Edits to a minibinder against an Elusimicrobiota sorting domain protein

The binder covered a patch of strands and an adjoining loop, with hydrophobic, polar and charged side chains, on a secretion system C-terminal sorting domain-containing protein from unclassified Elusimicrobiota. All structures and effects on binding were predicted by computer, not measured.

Target sequence: MSRPSVVRAASVSAVPAAADPGFSLGEVYCFPNPAKRTNPTFHIETGLADKVELRLYNTAGDIVHEKILAGQPQLIDDGQGPQYAYEYPWNVGNVGSGVYIFSMTARRGDKTLKKTGRCAVIK

Starting binder: HLDERARREFERARGRFLRYMDELVETGREPSADDARELAALFRIVVDNAIGVPRADARHAVQGMKNLVEALDVDRMPAFADLMRRVDDLLRRL

Modelled complex:
Amino acid sequence: MSRPSVVRAASVSAVPAAADPGFSLGEVYCFPNPAKRTNPTFHIETGLADKVELRLYNTAGDIVHEKILAGQPQLIDDGQGPQYAYEYPWNVGNVGSGVYIFSMTARRGDKTLKKTGRCAVIK
Amino acid sequence: HLDERARREFERARGRFLRYMDELVETGREPSADDARELAALFRIVVDNAIGVPRADARHAVQGMKNLVEALDVDRMPAFADLMRRVDDLLRRL
Repeated sequence: MSRPSVVRAASVSAVPAAADPGFSLGEVYCFPNPAKRTNPTFHIETGLADKVELRLYNTAGDIVHEKILAGQPQLIDDGQGPQYAYEYPWNVGNVGSGVYIFSMTARRGDKTLKKTGRCAVIK
Repeated sequence: HLDERARREFERARGRFLRYMDELVETGREPSADDARELAALFRIVVDNAIGVPRADARHAVQGMKNLVEALDVDRMPAFADLMRRVDDLLRRL
């Protein structure tokens, strides 16, 4: 999703030990977008995954960053009710201003969830 | 001099490929079979004309295009079956 600046207010709750967040694709975005002289944070709603792979590319297709997330998602309410999410701040210190493509791949058992989008960085 | 036509075809097809990819990402829609065929056709032109640019530039461009088709999972679609082998062979030679 390629939207102008995303303003977010959120709260974080512990995931109860007995709860199963499920495994389905919700919202995947970065904020702020654009990230103006700040690091964007990826917000990834998949429920509980065995792993979540995040890859960042410049517009020519070069991989500029990779991250694997694992473990329990957090319960976050961004104003649309509580949702389980993985959040990851991307340090943009080593990349220039520009539009970056992200690819999120999450796996749980034999299921795979994928989402692509854009993240803009202004240095 | 003889490579100039190949260079122009390479650069034009790559540019169109990247613009097409950018549009797919912008809209957020799932790539269709038609999208895969269009992307494969453009990528094939790039592969066929790699002789028209310096080896390092060809490697960089082709690797980037491969990364993008893999990111959008279109490389697994039928339009790319033979093409991905050709892409991998080319990258080994470059």

The target's strands supplied Tyr57, Ile101 and Lys114 through Arg118, and its loop ran from Thr59 to Ile63. The 94-residue binder faced them mainly with helices 1 and 3. Edits refer to binder residues, and the starting design was the first running best.

Variant 1. The edits were p.Leu18Gln, p.Glu26Phe and p.Asp73Ser. Leu18 had grazed target Thr59, while Glu26 and Asp73 had formed salt bridges with target Arg118 and Lys114, respectively. The variant was predicted to bind much worse. Gln18 hydrogen-bonded to Thr59, but both salt bridges vanished and the binder shifted, pulling its Val25 off target Gly117 and Arg118. The new contacts apparently did not compensate.

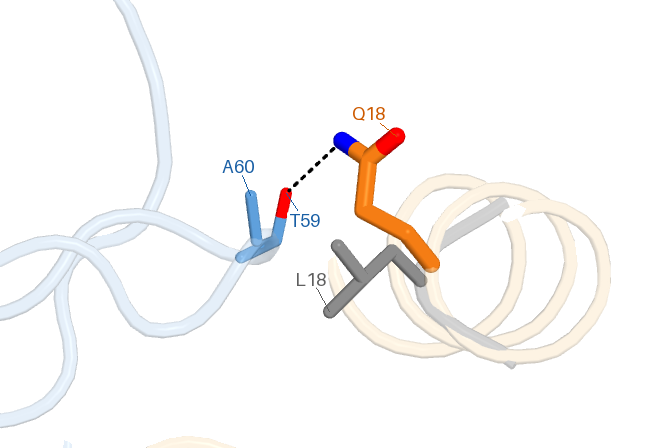
Close-up of p.Leu18Gln by target Thr59 and Ala60, with the old binder laid onto the new pose (old side chain gray, new orange, target blue). These views use one predicted model apiece and draw its polar contacts as dashes; some don't hold up in repeat predictions, and the text doesn't count them.

Variant 2. In p.Asp22Asn and p.His60Arg, the outgoing Asp22 had brushed target Arg118, and His60 had hydrogen-bonded to target Asp62. The pair was computed to be favorable and became the running best. Asn22 hydrogen-bonded to the backbone of target Thr59, and Arg60 formed a salt bridge with Asp62. An amide donor and a positive charge plausibly suited this loop, though their contributions could not be separated.

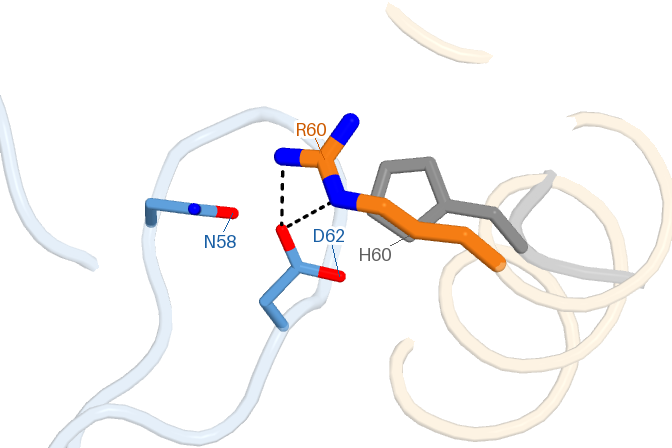
Close-up of p.His60Arg with target Asn58 and Asp62.

Variant 3. This combined p.Leu18Met, p.Asn22Gly and p.Val25Tyr. In the running best, Leu18 lay against target Ala60, Asn22 bonded to the Thr59 backbone, and Val25 rested on Ile101, Gly117 and Arg118. A far weaker binder was expected, and no reliable pose emerged. Glycine could not supply the side-chain hydrogen bond, and tyrosine may have been too large for the valine's site.

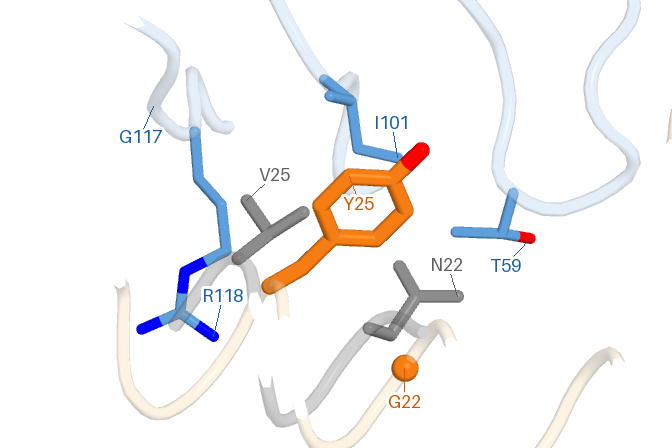
Close-up of p.Val25Tyr and p.Asn22Gly with target Thr59, Ile101, Gly117 and Arg118.

Variant 4. Next came p.Glu26Ile, p.Arg60Glu and p.Gly64Ala. Glu26 had leaned on target Arg118, Arg60 had paired with Asp62, and Gly64 had skimmed the target loop. The edits were predicted to weaken binding sharply. Ala64 met target Gly61, but Ile26 made no lasting contact and Glu60 placed a negative charge beside Asp62. Repulsion there probably contributed.

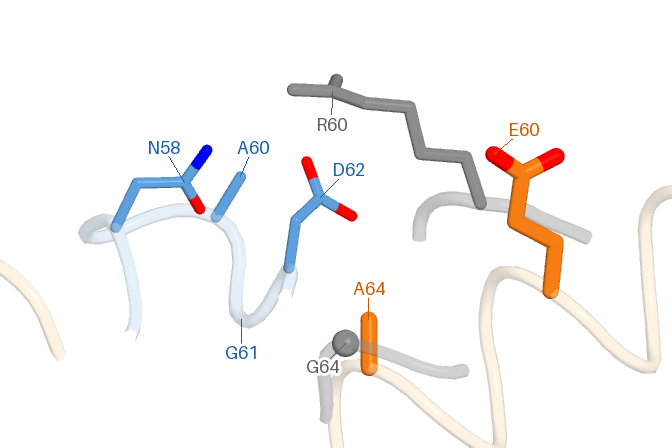
Close-up of p.Gly64Ala and p.Arg60Glu with target Asn58, Ala60, Gly61 and Asp62.

Variant 5. The edits were p.Glu26Thr, p.Asn67His and p.Leu72Thr. Glu26 had touched target Arg118, and Leu72 had just reached Thr116. Asn67 had packed against target Tyr57 and Ile63 while hydrogen-bonding to the Gly61 backbone. The set was predicted to be strongly deleterious. All the new residues kept their predecessors' partners, so the contacts did not explain the result.

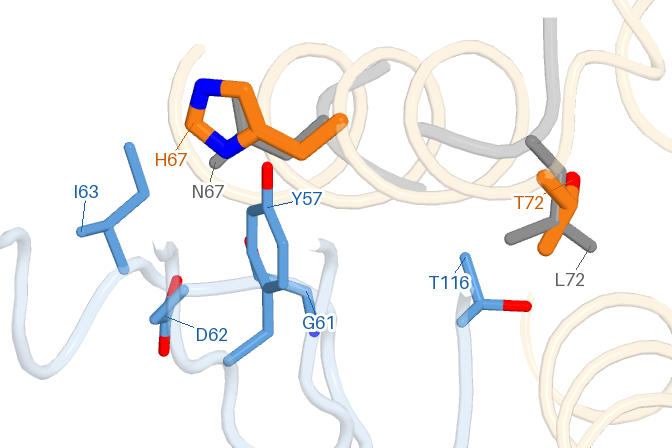
Close-up of p.Asn67His and p.Leu72Thr with target Tyr57, Gly61, Asp62, Ile63 and Thr116.

Variant 6. Here p.Val25Ala and p.Leu68Tyr replaced the valine on target Ile101, Gly117 and Arg118 and the leucine on target Gly61. Binding was predicted to be much worse, and the binder could not be placed with confidence. Alanine may have underfilled its site, or tyrosine crowded the loop.

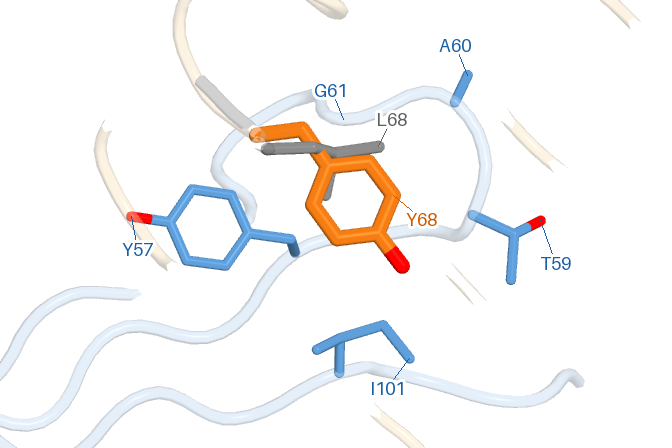
Close-up of p.Leu68Tyr with target Tyr57, Thr59, Ala60, Gly61 and Ile101.

Variant 7. Two conservative edits, p.Asn22Gln and p.Arg60Lys, altered the residues that held the target's Thr59 backbone and Asp62. They were computed to be unfavorable. Lys60 retained the salt bridge, whereas Gln22 lost the hydrogen bond and hardly reached Thr59. The extra methylene likely misplaced the amide, although lysine may also have carried a cost.

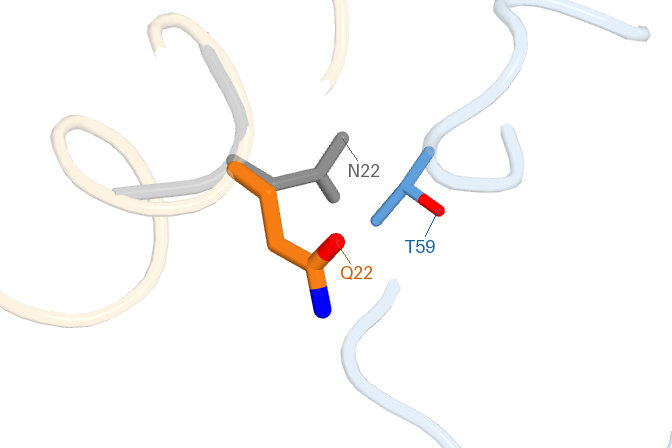
Close-up of p.Asn22Gln by target Thr59, with the old binder laid onto the new pose.

Variant 8. This variant carried p.Glu26Gly, p.Asn67Glu and p.Glu70Val. Glu26 had contacted target Arg118, Asn67 had engaged Tyr57, Ile63 and the Gly61 backbone, and Glu70 had grazed Lys114. It was expected to be a much weaker binder and had no dependable pose. Glutamate lacked asparagine's hydrogen-bond donor, and glycine may have loosened helix 1.

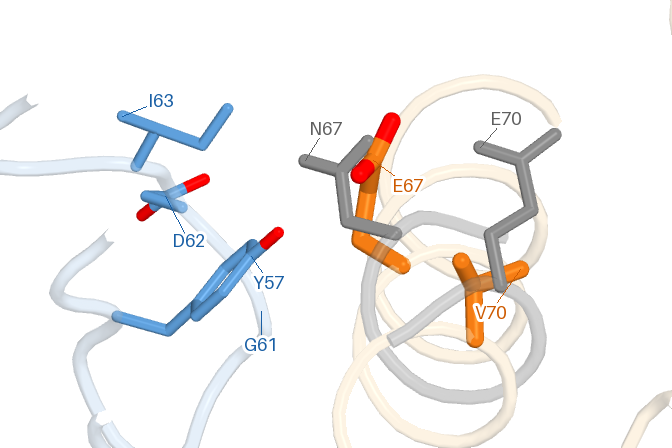
Close-up of p.Asn67Glu and p.Glu70Val with target Tyr57, Gly61, Asp62 and Ile63.

Variant 9. The edits were p.Arg14Lys, p.Arg60Asn and p.Asp73Gly. Arg14 had brushed target Ala60, while Arg60 and Asp73 had paired with target Asp62 and Lys114. Together they were computed to be highly unfavorable. Lys14 and Gly73 made no persistent contact, and Asn60 scarcely reached Asp62. The shorter, neutral side chain at position 60 was a plausible cause.

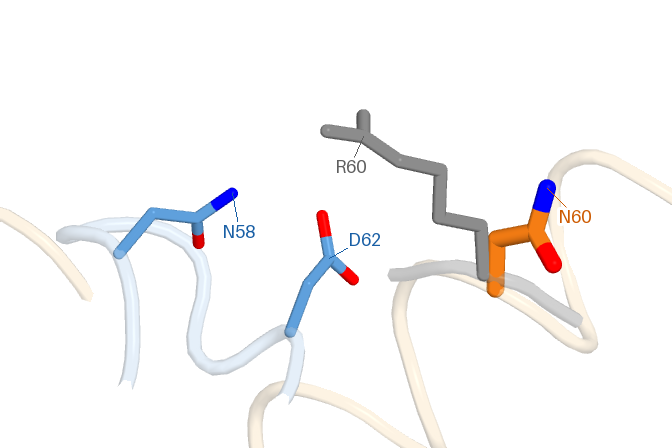
Close-up of p.Arg60Asn with target Asn58 and Asp62.

Variant 10. In p.Arg14Val, p.Leu18Gln and p.Arg60Phe, the old Arg14 and Leu18 had touched target Ala60, the arginine only lightly, and Arg60 had bridged to Asp62. The combination was predicted to weaken binding greatly, leaving the pose uncertain. Phenylalanine offered the aspartate no countercharge, which may account for part of the loss.

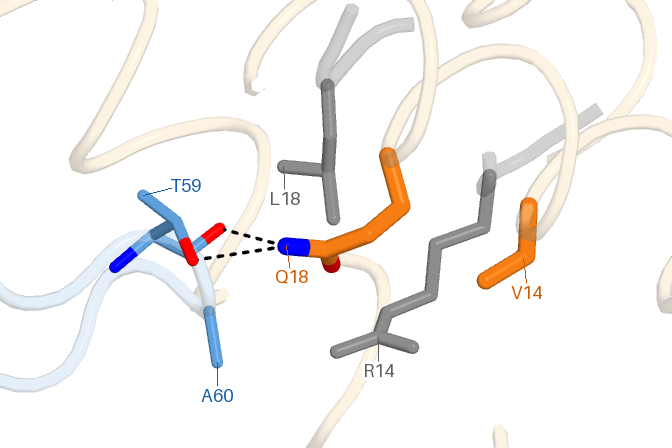
Close-up of p.Leu18Gln and p.Arg14Val with target Thr59 and Ala60.

Variant 11. Three neighbors changed through p.Ala71Asn, p.Leu72Pro and p.Asp73His. Ala71 had sat against target Tyr57, Leu72 had skimmed Thr116, and Asp73 had paired with Lys114. The variant was predicted to bind far worse. Asn71 hydrogen-bonded to target Tyr57 and Ser103, and His73 to Lys114, while Pro72 lost touch. Proline may have distorted the end of helix 3, outweighing the new bonds.

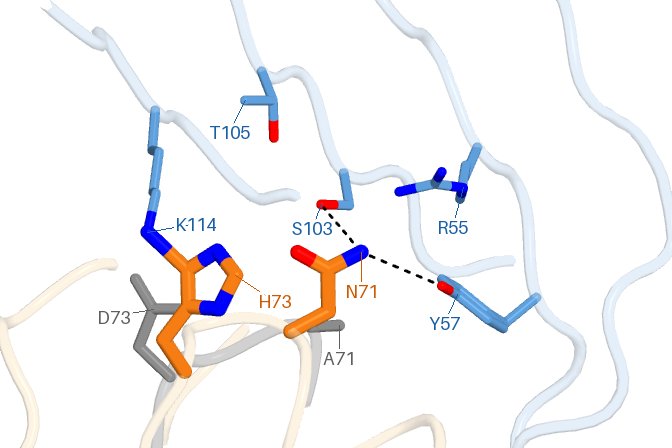
Close-up of p.Ala71Asn and p.Asp73His with target Arg55, Tyr57, Ser103, Thr105 and Lys114.

Variant 12. The edits p.Arg60Lys, p.Glu70Pro and p.Asp73Glu replaced the salt-bridge partners of target Asp62 and Lys114, plus the glutamate that grazed Lys114. The prediction was strongly deleterious. Lys60 kept its bridge, Glu73 merely packed against Lys114, and Pro70 made no stable contact. A proline within helix 3 was again a suspect, since it cannot donate a backbone hydrogen bond.

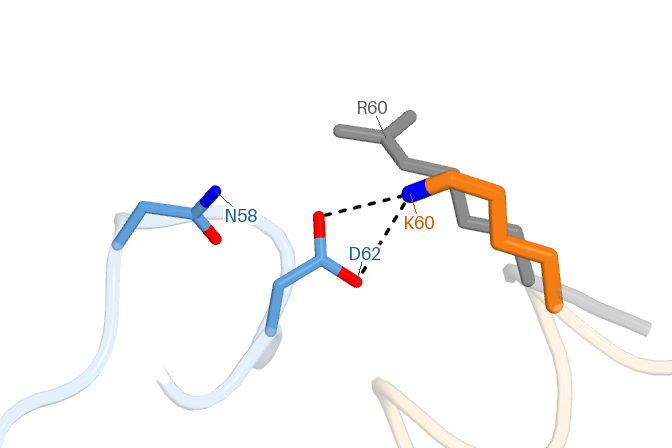
Close-up of p.Arg60Lys with target Asn58 and Asp62.

Variant 13. This joined p.Val25Thr, p.Arg60His and p.Leu68Met. Val25 had covered target Ile101, Gly117 and Arg118, Arg60 had paired with Asp62, and Leu68 had lain on Gly61. A much weaker binder was expected, with no trustworthy pose. Threonine brought a hydroxyl to a hydrophobic contact and histidine gave up most of the charge, and either could have mattered.

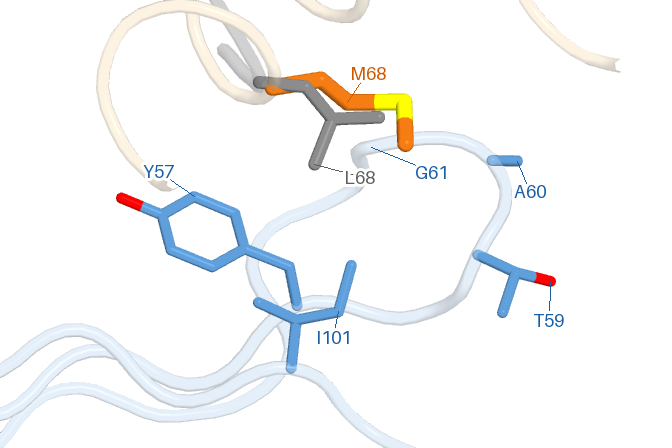
Close-up of p.Leu68Met with target Tyr57, Thr59, Ala60, Gly61 and Ile101.

Variant 14. The edits were p.Met21Ala, p.Asp73Gly and p.Arg86Ala. Only Asp73 had held a steady contact, its salt bridge with target Lys114. The set was predicted to be beneficial and became the running best. None of the new residues engaged the target, so contacts did not explain the gain. The Lys114 bridge appeared dispensable, which suggested that variant 9 had suffered from its other edits.

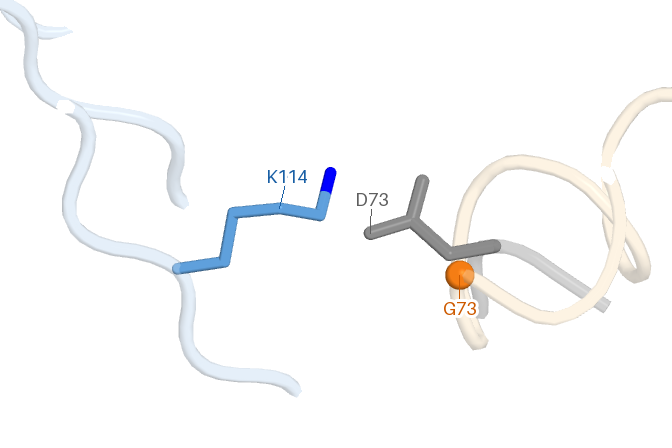
Close-up of p.Asp73Gly with target Lys114.

Variant 15. This introduced p.Asn22His, p.Glu30Thr and p.Val69Ala. Asn22 had bonded to the target's Thr59 backbone, and the other two had no regular partner. The edits were predicted to strengthen binding and were carried forward. His22 kept the hydrogen bond and packing at Thr59, Thr30 and Ala69 stayed clear of the target, and binder Val25 lost Arg118. Histidine apparently could stand in for asparagine, but the source of the gain was unclear.

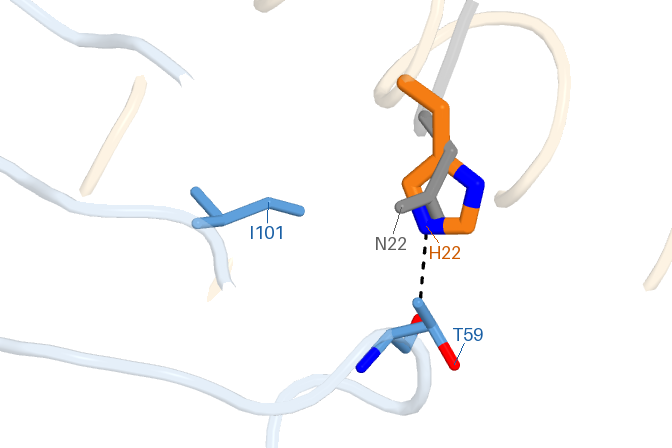
Close-up of p.Asn22His with target Thr59 and Ile101.

Variant 16. The edits were p.Arg60Lys and p.Ala71His, where Arg60 had paired with target Asp62 and Ala71 had packed against Tyr57. They were computed to be very unfavorable, and no pose was convincing. Lysine had preserved the bridge in earlier variants, so crowding of Tyr57 by histidine seemed the likelier reason.

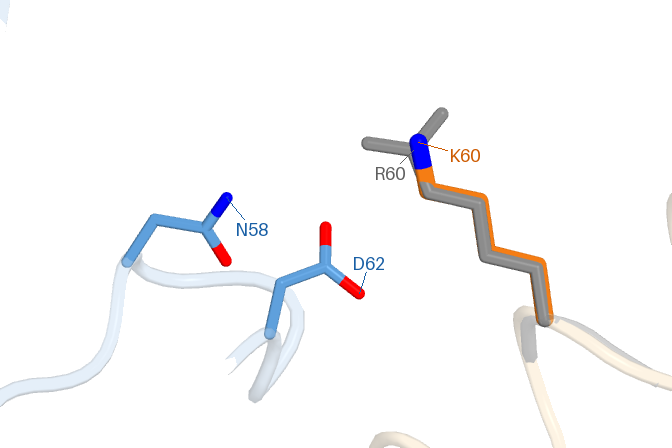
Close-up of p.Arg60Lys by target Asn58 and Asp62, with the variant laid onto the earlier design's pose.

Variant 15 was the best design overall, predicted to bind far better than the start and with a confidently modelled interface. It carried p.Met21Ala, p.Asp22His, p.Glu30Thr, p.His60Arg, p.Val69Ala, p.Asp73Gly and p.Arg86Ala.

Final binder: HLDERARREFERARGRFLRYAHELVETGRTPSADDARELAALFRIVVDNAIGVPRADARRAVQGMKNLAEALGVDRMPAFADLMRAVDDLLRRL

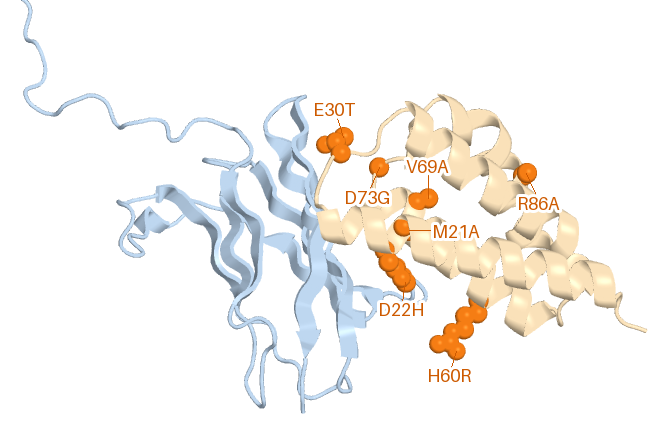
The whole final complex, with the target pale blue, the binder pale orange and side chains that differ from the start as orange spheres.

Because edits always came in groups, preferences at single positions remained inferences. Along the target loop, the predictions favored histidine or asparagine at binder position 22 to bond with the Thr59 backbone, arginine at 60 to pair with Asp62, and leucine at 68 over Gly61. Asparagine at 67 bonded to the Gly61 backbone while packing against Tyr57 and Ile63. On the target strands, they favored a compact hydrophobic valine at 25 over Ile101, Thr116 and Gly117, glutamate at 26 for a salt bridge with Arg118, and a small alanine at 71 against Tyr57. A salt bridge to target Lys114 appeared optional. The predictions disfavored variants that replaced binder Arg60, even with lysine, changed the size or polarity of Val25, removed Glu26, enlarged Ala71 or put proline in helix 3.